Nanobody mutants against the FlgD Ig-like domain-containing protein from Calditrichota bacterium

The target is the FlgD Ig-like domain-containing protein from Calditrichota bacterium: MFRREKTHKLLQETQSLEMPGEFNLAQNSPNPFSGQTAICFSVPQPGNIKIMVYNHREELQCTLHDGYLEPGSYRLIWNGSGSESRPLKPGSYHYCLQAEGFFVTRKLTITQVSK
The binder is a nanobody, which started out as: QVQLQESGGGLVQAGGSLRLSCAASGTDDDINPMGWYRQAPGKQREWVAGIMIYGTTAYADFVKGRFTISRDNAKNTVFLQMNSLKPEDTAVYYCNRLDEPGPWSKDPWGKGTQVTVSS

Structure prediction before any mutation:
Amino acid sequence: MFRREKTHKLLQETQSLEMPGEFNLAQNSPNPFSGQTAICFSVPQPGNIKIMVYNHREELQCTLHDGYLEPGSYRLIWNGSGSESRPLKPGSYHYCLQAEGFFVTRKLTITQVSK
Amino acid sequence: QVQLQESGGGLVQAGGSLRLSCAASGTDDDINPMGWYRQAPGKQREWVAGIMIYGTTAYADFVKGRFTISRDNAKNTVFLQMNSLKPEDTAVYYCNRLDEPGPWSKDPWGKGTQVTVSS
């Protein structure tokens, strides 16, 4: 029951000769979005990884991932829910990847659900 | 366009300190997440430290608490306090934006400031 509204998931890529050599945070897709979006990122070495979402005033809205990850490429599906499992309001947001020695931010836009 | 001017580099003995500055001009109110990068001859530019507008910071592993990034938003200036310097810190240091498109920012790179640490 603790995760009934938590919809993000991580996809472990299959082992391949193209293991990532650097951290990367991709632009979410779709963007803008109103239902779901995918946030893809890469981890070149094992360590603790945080994926966080901030509003336009850089106030933390939710933490999508905070934990140890092996090297690889990852895909996180997010429905726009905040830390209280409630939908974030339409608007502009920042999402970031934070790891030991690495930090990058990108913008995303949540749009109003239309009929 | 934004102009970036790095300063504060110099020659220092190992164990010494330097304070780098990065002034952004050409925009009045554009305060952005900013980072420091460095490049040694024949090597790729690498990220050193980053700071968001409201003070969230992150550091590369090799910093190991020796460097502190800070900012003065009223002056649109970012600083890097570098302590316990090592010869491997020798590089040209640059500042640039951390936000979209990250290191692919449309803003040009400045000339950088040379840091040379002698043993």
Every structure and every binding effect described here was computed from models, not measured at the bench, and residues are numbered sequentially along each chain as shown.

The first mutant carried Tyr54 to Leu, in the second CDR of the nanobody, and was predicted to be a stronger hit than the starting design by a clear margin. Tyr54 had packed against Arg57 and Glu58 in a loop of the target, while its backbone hydrogen-bonded to Glu58. Leu54 kept all of that. Around it, the binder's Trp47 picked up contacts with the target's Gln98 and Gly101, and the binder's Thr56 began to pack on Glu58, though Met52 let go of Phe103. The gain may come from these neighbors settling better around a smaller, purely nonpolar side chain. Leu54 was carried forward.

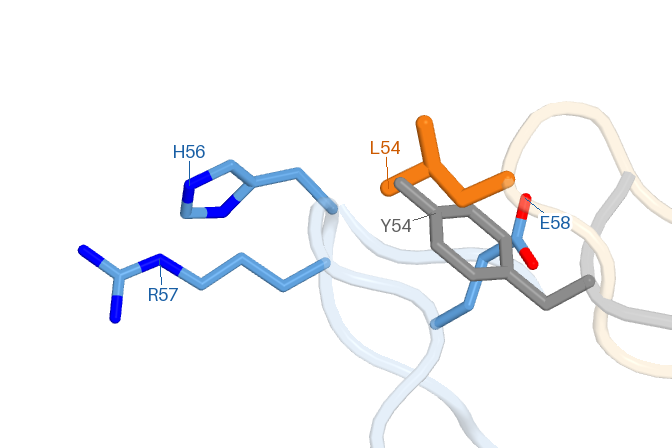
Close-up of Tyr54 to Leu, with the old side chain in gray, the new one in orange, and the target's His56, Arg57 and Glu58 in blue. Throughout, dashed lines are the polar contacts of just the one model drawn; the text goes by what most predictions agree on, which may be fewer bonds.

Next came Glu100 to Asp in the third CDR, for which the predicted affinity stayed at parity with the running best. The binder's Glu100 packed on the target's Arg106 and formed a salt bridge with it, and Asp100 did both as well. The binder's Trp104 also gained a contact with Phe102 of the target, with no visible benefit to the ranking. Aspartate has the same negative charge on a side chain one carbon shorter, which probably explains why so little changed. Glu100 stayed.

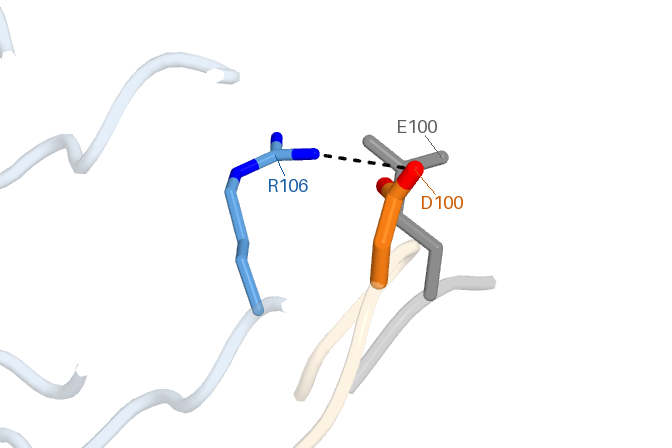
Close-up of Glu100 to Asp in the binder, beside the target's Arg106.

For the Ile53 to Pro mutant, in the second CDR, the modeled strength of binding grew clearly. On paper it gave something up: the backbone of Ile53 had hydrogen-bonded to the target's Glu58, and Pro53 was left with only a marginal contact there. The contacts therefore do not account for the gain. Proline does restrict the backbone, so a loop held closer to its binding shape is one possible reason, but that is a guess. Pro53 joined Leu54 in the running best.

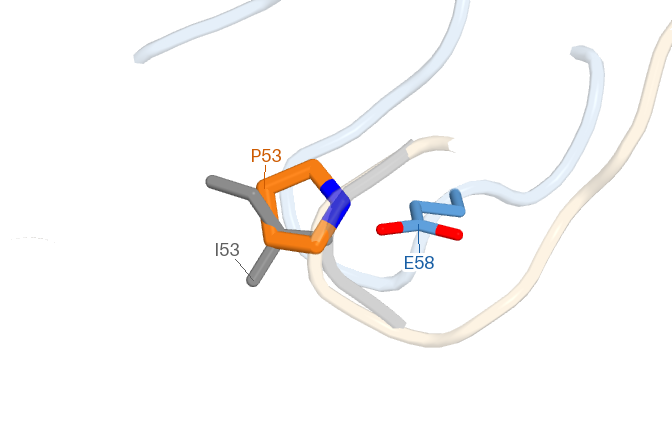
Close-up of Ile53 to Pro, beside the target's Glu58.

With Leu54 to His, the binder was expected to bind far less tightly than the running best. Leu54 had been packing on the target's Arg57 and Glu58, with its backbone hydrogen-bonded to Glu58. For His54 the model did not settle on a placement that could be trusted, so there are no new contacts to compare. Histidine is a more polar, ring-shaped side chain, and it may simply be a poor substitute for leucine's nonpolar packing. Leu54 was kept.

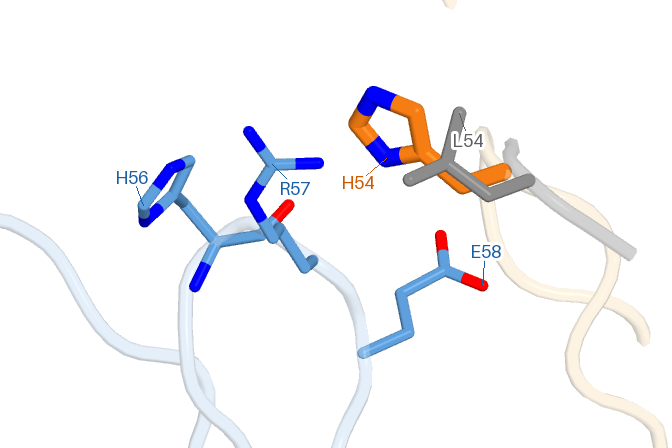
Close-up of Leu54 to His, near the target's His56, Arg57 and Glu58.

The same position was then tried with Leu54 to Phe, and the model expected binding to fall, again by a large margin. Here the interface could be read. Phe54 still packed on the target's Glu58 and kept the backbone hydrogen bond to it, but the packing on Arg57 was gone. A rigid aromatic ring probably cannot follow this part of the loop as leucine does, although one lost contact seems a thin explanation for so large a drop. Leucine remained in place.

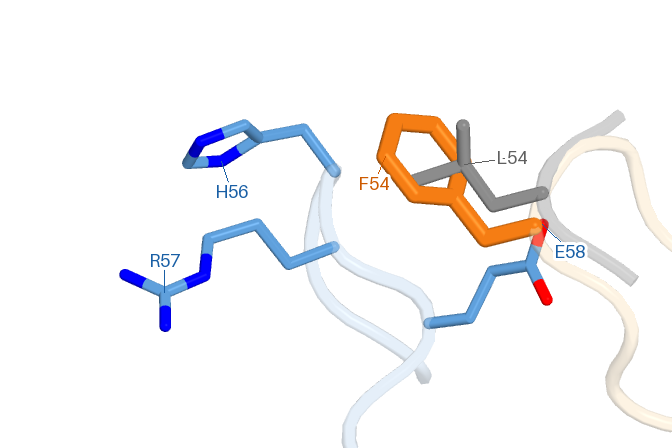
Close-up of Leu54 to Phe, near the target's His56, Arg57 and Glu58.

Met52 to Asn, two residues earlier in the second CDR, was predicted to be a much weaker hit than the running best. In the running best, Met52 reached three target residues, Glu58, His94 and Thr105, and so bridged the loop and the neighboring strands. The model gave no reliable pose for the Asn52 mutant, which leaves its contacts unknown. Asparagine is shorter and polar, so it likely could not replace the reach and nonpolar surface of methionine. Met52 was retained.

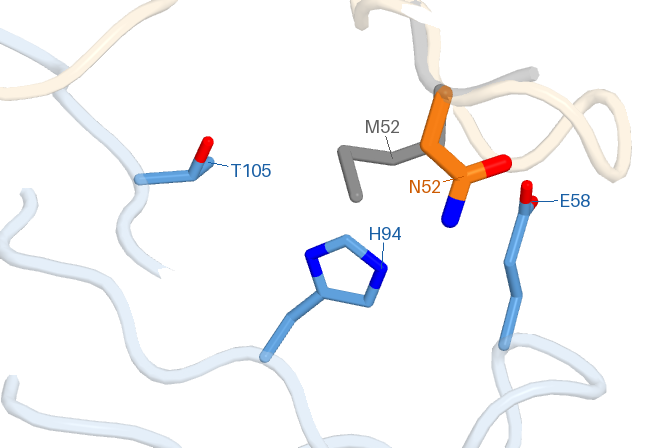
Close-up of Met52 to Asn, with the mutant laid onto the earlier design's pose, near the target's Glu58, His94 and Thr105.

Leu54 to Val brought a large loss in predicted affinity. This is a modest replacement, one nonpolar side chain for another, at the spot where leucine packed on the target's Arg57 and Glu58. Even so, the modeled complex was too uncertain to show what Val54 touched. Valine is shorter and branches next to the backbone, so it may not extend far enough to cover the same surface. Being nonpolar was evidently not sufficient here, and Leu54 stayed in the running best.

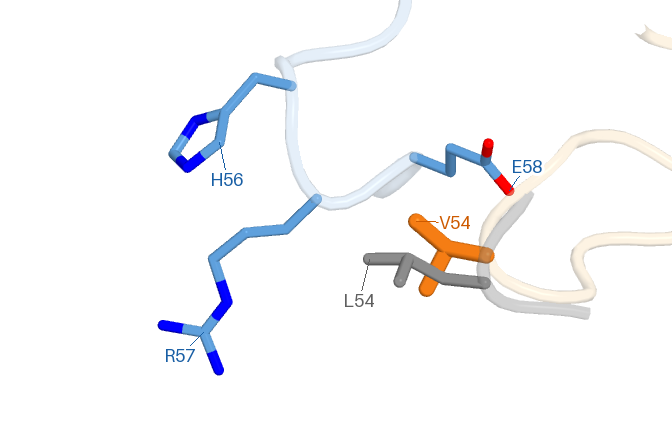
Close-up of Leu54 to Val, near the target's His56, Arg57 and Glu58.

For the Gly55 to Leu mutant, the strength of binding shrank in the prediction, plainly but not drastically. Gly55 has no side chain to offer, and its contribution in the second CDR was a backbone hydrogen bond to the target's Glu58. Leu55 lost that bond and made only slight contact with Glu58, while the binder's Met52 came away from His94. The likely reason is that a bulky side chain pushed this tight stretch of loop out of place. Glycine was kept.

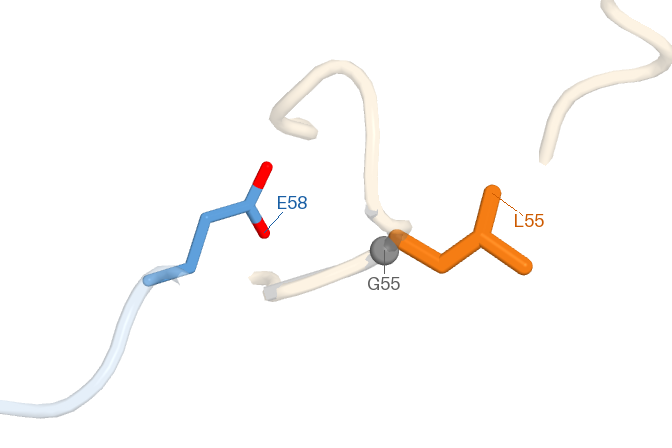
Close-up of Gly55 to Leu, beside the target's Glu58.

With Thr56 to Ile, the binder was expected to bind much less tightly. Thr56, also in the second CDR, held the target's Glu58 in three ways: by packing, by a hydrogen bond from its backbone, and by one from its side chain. Ile56 kept the packing and the backbone bond but lost the side-chain bond, because isoleucine has no polar group with which to make it. Putting a purely nonpolar side chain against a charged glutamate is a plausible cause of the drop. Thr56 remained.

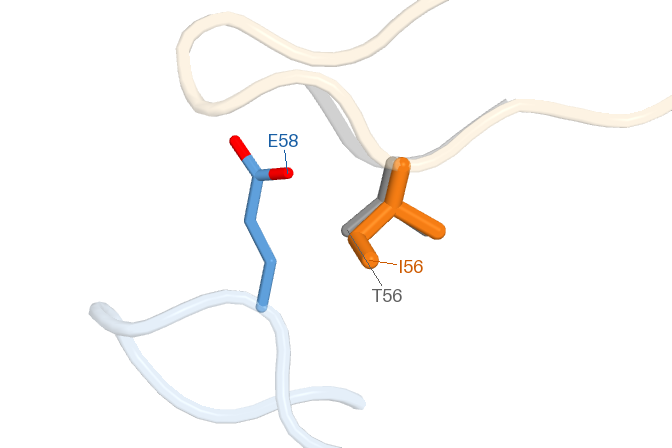
Close-up of Thr56 to Ile, beside the target's Glu58.

For Pro53 to Tyr, the model expected binding to fall by a clear margin. Pro53 had little contact with the target's Glu58. Tyr53 restored a backbone hydrogen bond to that residue, the same kind of bond that Ile53 had made in the starting design, and still ranked lower. At this position, then, the bond did not go along with better predicted binding. The contacts do not explain the loss, though it would fit with proline helping to hold the loop in shape. Pro53 was kept.

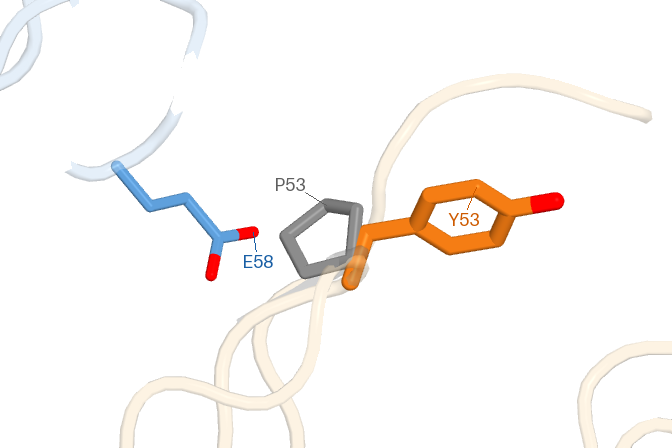
Close-up of Pro53 to Tyr, beside the target's Glu58.

Met52 to Ser was predicted to be a far weaker hit than the running best. Methionine's packing on the target's Glu58, His94 and Thr105 was again at stake, and again the model could not place the mutant with confidence. Serine is small and polar, so it probably leaves much of that surface uncovered, just as asparagine may have done. Met52 stayed as it was.

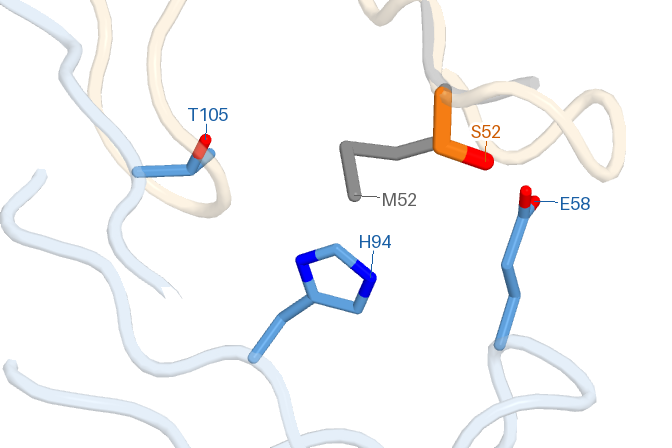
Close-up of Met52 to Ser, with the mutant laid onto the earlier design's pose, near the target's Glu58, His94 and Thr105.

Attention then moved to the third CDR, where Leu98 to Val gave a clear gain in predicted affinity. Leu98 packed on the target's Phe103, and its backbone paired with that of Thr105 through a hydrogen bond. Val98 did exactly the same, so the listed contacts do not reveal where the gain came from. A slightly smaller, branched side chain may fit more neatly against Phe103, but that remains an inference. Val98 joined Pro53 and Leu54 in the running best.

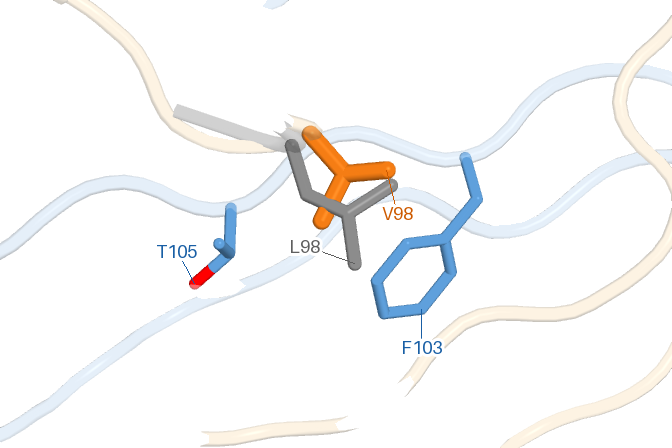
Close-up of Leu98 to Val, near the target's Phe103 and Thr105.

For the Val98 to Gln mutant, the modeled strength of binding shrank severely. Gln98 kept the backbone bond to the target's Thr105 but no longer packed on Phe103. The disturbance spread: the binder's Trp47 lost its backbone bond to the target's Gly101, Tyr59 lost its own to Gln98 of the target, and the binder's Glu100 came off Val104. A new contact between the binder's Pro101 and Arg106 did not make up for this. A polar side chain facing an aromatic ring is the likely root of the trouble. Val98 was kept.

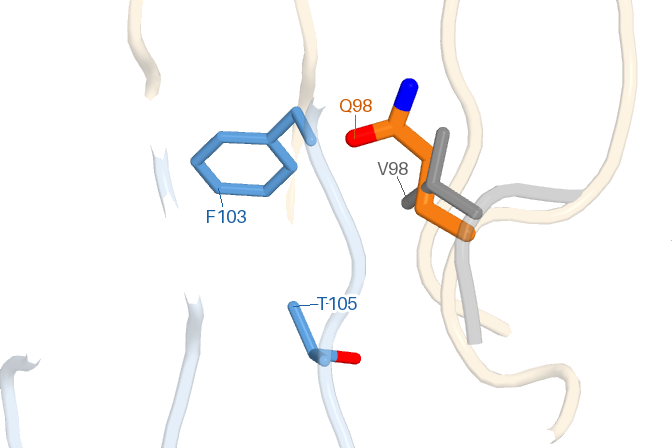
Close-up of Val98 to Gln in the binder, near the target's Phe103 and Thr105.

With Pro101 to Glu, further along the third CDR, the binder was expected to bind less tightly, by a clear margin. Pro101 had made only a marginal contact with the target's Arg106. Glu101 formed a salt bridge with the target's Lys107, which looks like an improvement when read from the contacts alone. Nothing in those contacts explains the loss, and the new charge pair evidently did not outweigh whatever the replacement cost. Pro101 stayed.

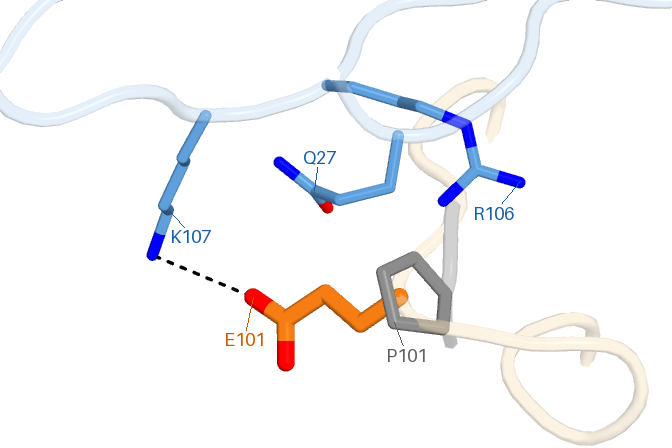
Close-up of Pro101 to Glu in the binder, near the target's Gln27, Arg106 and Lys107.

For Ala58 to Phe, at the far end of the second CDR, the model expected binding to rise clearly. Ala58 had touched only Phe103 of the target. Phe58 kept that contact and added packing on the target's Met52 and Tyr54, two strand residues that the small alanine had not reached. A large aromatic side chain probably suits this patch because the patch itself is nonpolar and aromatic. Phe58 was carried forward with Pro53, Leu54 and Val98.

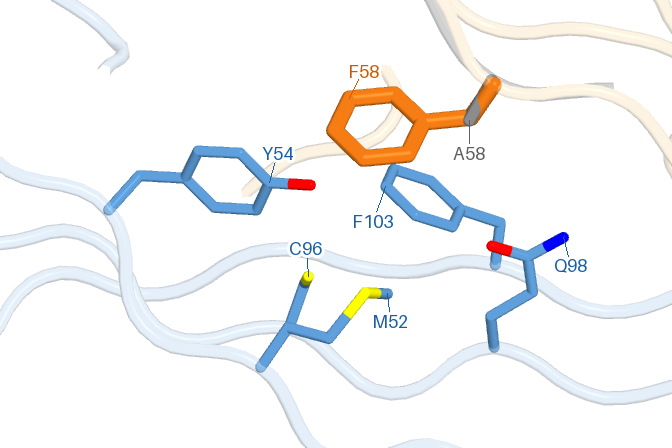
Close-up of Ala58 to Phe in the binder, near the target's Met52, Tyr54, Cys96, Gln98 and Phe103.

Gly55 to Ser was predicted to be a comparable hit to the running best. Ser55 kept the backbone hydrogen bond to the target's Glu58, the one that leucine had lost at this position. The side chain of the binder's Thr56 gave up a hydrogen bond to the backbone of Glu58, at no apparent cost. Serine is probably small enough for the loop to keep its shape. With no improvement to show, the replacement was not adopted, and Gly55 remained.

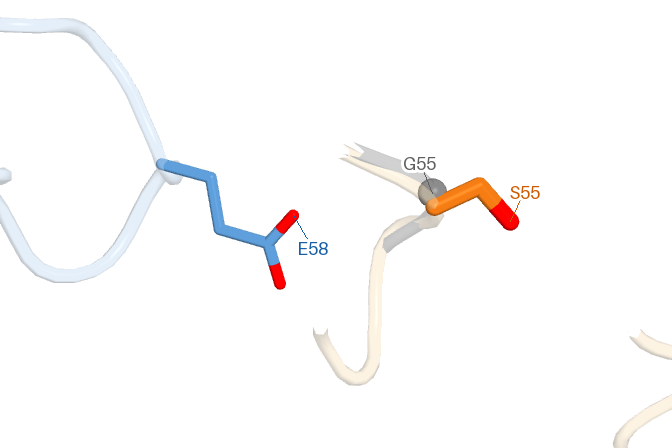
Close-up of Gly55 to Ser, beside the target's Glu58.

Leu54 to Trp led to a large loss in predicted affinity. The leucine was still packing on the target's Arg57 and Glu58, with its backbone bonded to Glu58. The model offered no dependable position for the Trp54 mutant, so what replaced those contacts is unknown. Tryptophan is much bulkier than leucine and may not fit where this loop meets the target. Leu54 was kept once more.

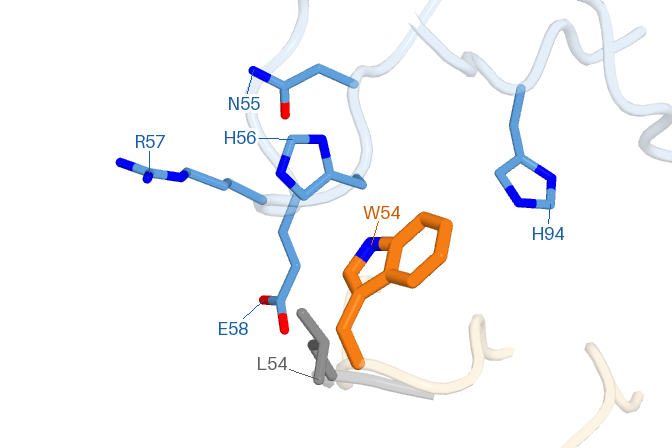
Close-up of Leu54 to Trp, near the target's Asn55, His56, Arg57, Glu58 and His94.

For the Thr56 to Lys mutant, the predicted strength of binding persisted at about the level of the running best. Lys56 lost the side-chain hydrogen bonds that threonine had made to Glu58 of the target. It kept the backbone bond and the packing on Glu58, and it added packing on the target's Tyr54. Lysine's positive charge close to a negative glutamate may have compensated for the lost bonds, something isoleucine could not do. Thr56 stayed in the running best.

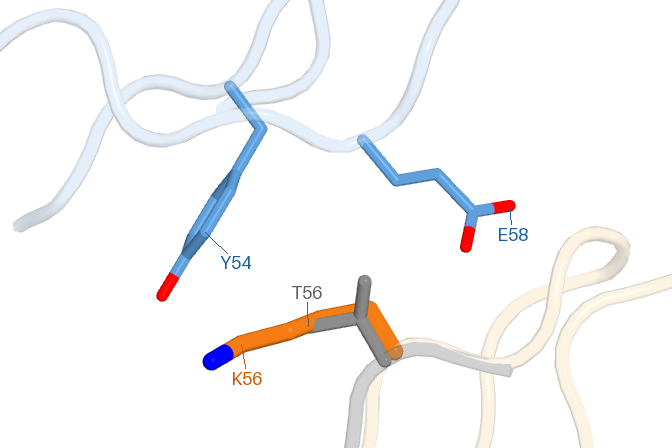
Close-up of Thr56 to Lys in the binder, near the target's Tyr54 and Glu58.

With Phe58 to Pro, the binder was expected to bind less tightly, by a clear margin. Pro58 still packed on the target's Phe103 but lost Met52 and Tyr54, the contacts that phenylalanine had brought. Nearby, the binder's Met52 came off His94, and the side chain of Thr56 lost its bond to the backbone of Glu58. Proline is smaller and not aromatic, so it probably covers too little of this patch. Phe58 was retained.

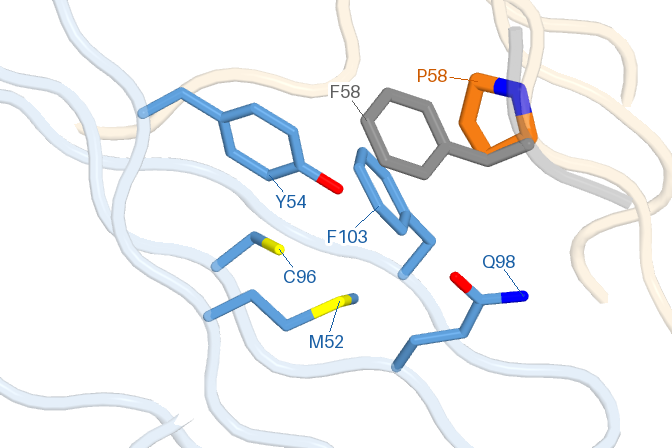
Close-up of Phe58 to Pro in the binder, near the target's Met52, Tyr54, Cys96, Gln98 and Phe103.

The best design overall therefore carries four replacements relative to the start, Ile53 to Pro, Tyr54 to Leu, Ala58 to Phe and Leu98 to Val, and is predicted to bind far better than the starting nanobody: QVQLQESGGGLVQAGGSLRLSCAASGTDDDINPMGWYRQAPGKQREWVAGIMPLGTTFYADFVKGRFTISRDNAKNTVFLQMNSLKPEDTAVYYCNRVDEPGPWSKDPWGKGTQVTVSS

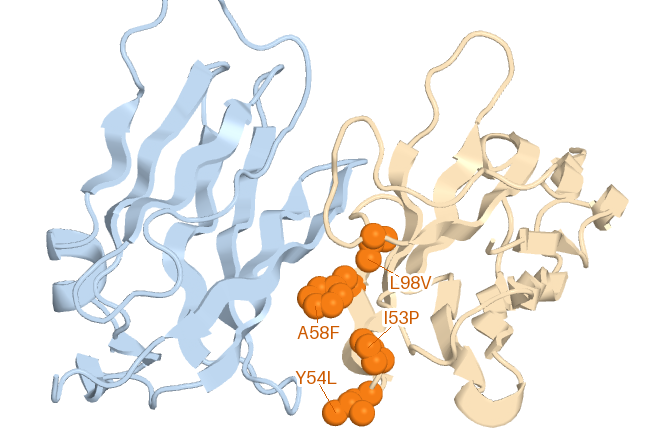
The whole final complex, with the target in pale blue, the binder in pale orange, and the side chains that differ from the start as orange spheres.

Taken together, the predictions favor a binder that grips this target in two places. One is the loop around Arg57 and Glu58, held by the second CDR. Position 54 there favors leucine: tyrosine was workable, while histidine, phenylalanine, valine and tryptophan all fell far behind. Position 52 favors a long, nonpolar side chain such as methionine, and short polar ones are best avoided. Position 53 favors proline over isoleucine or tyrosine, for reasons the contacts do not show. Position 55 should stay small, as glycine or serine, so that its backbone can bond to Glu58. Position 56 should be able to meet that glutamate's charge or polarity, as threonine and lysine do and isoleucine does not.

The other place is the nonpolar patch on the strands, centered on Phe103 with Met52 and Tyr54 of the target beside it. Position 58 favors a large aromatic side chain over alanine or proline, and position 98 favors a compact nonpolar one, with valine ahead of leucine and glutamine a poor choice. The binder's Trp47 also covers part of this surface in the model, though it was never varied. Toward the edge, an acidic residue at position 100 suits the target's Arg106, and either aspartate or glutamate will serve. A new salt bridge is not enough to justify a replacement, as position 101 showed with Lys107.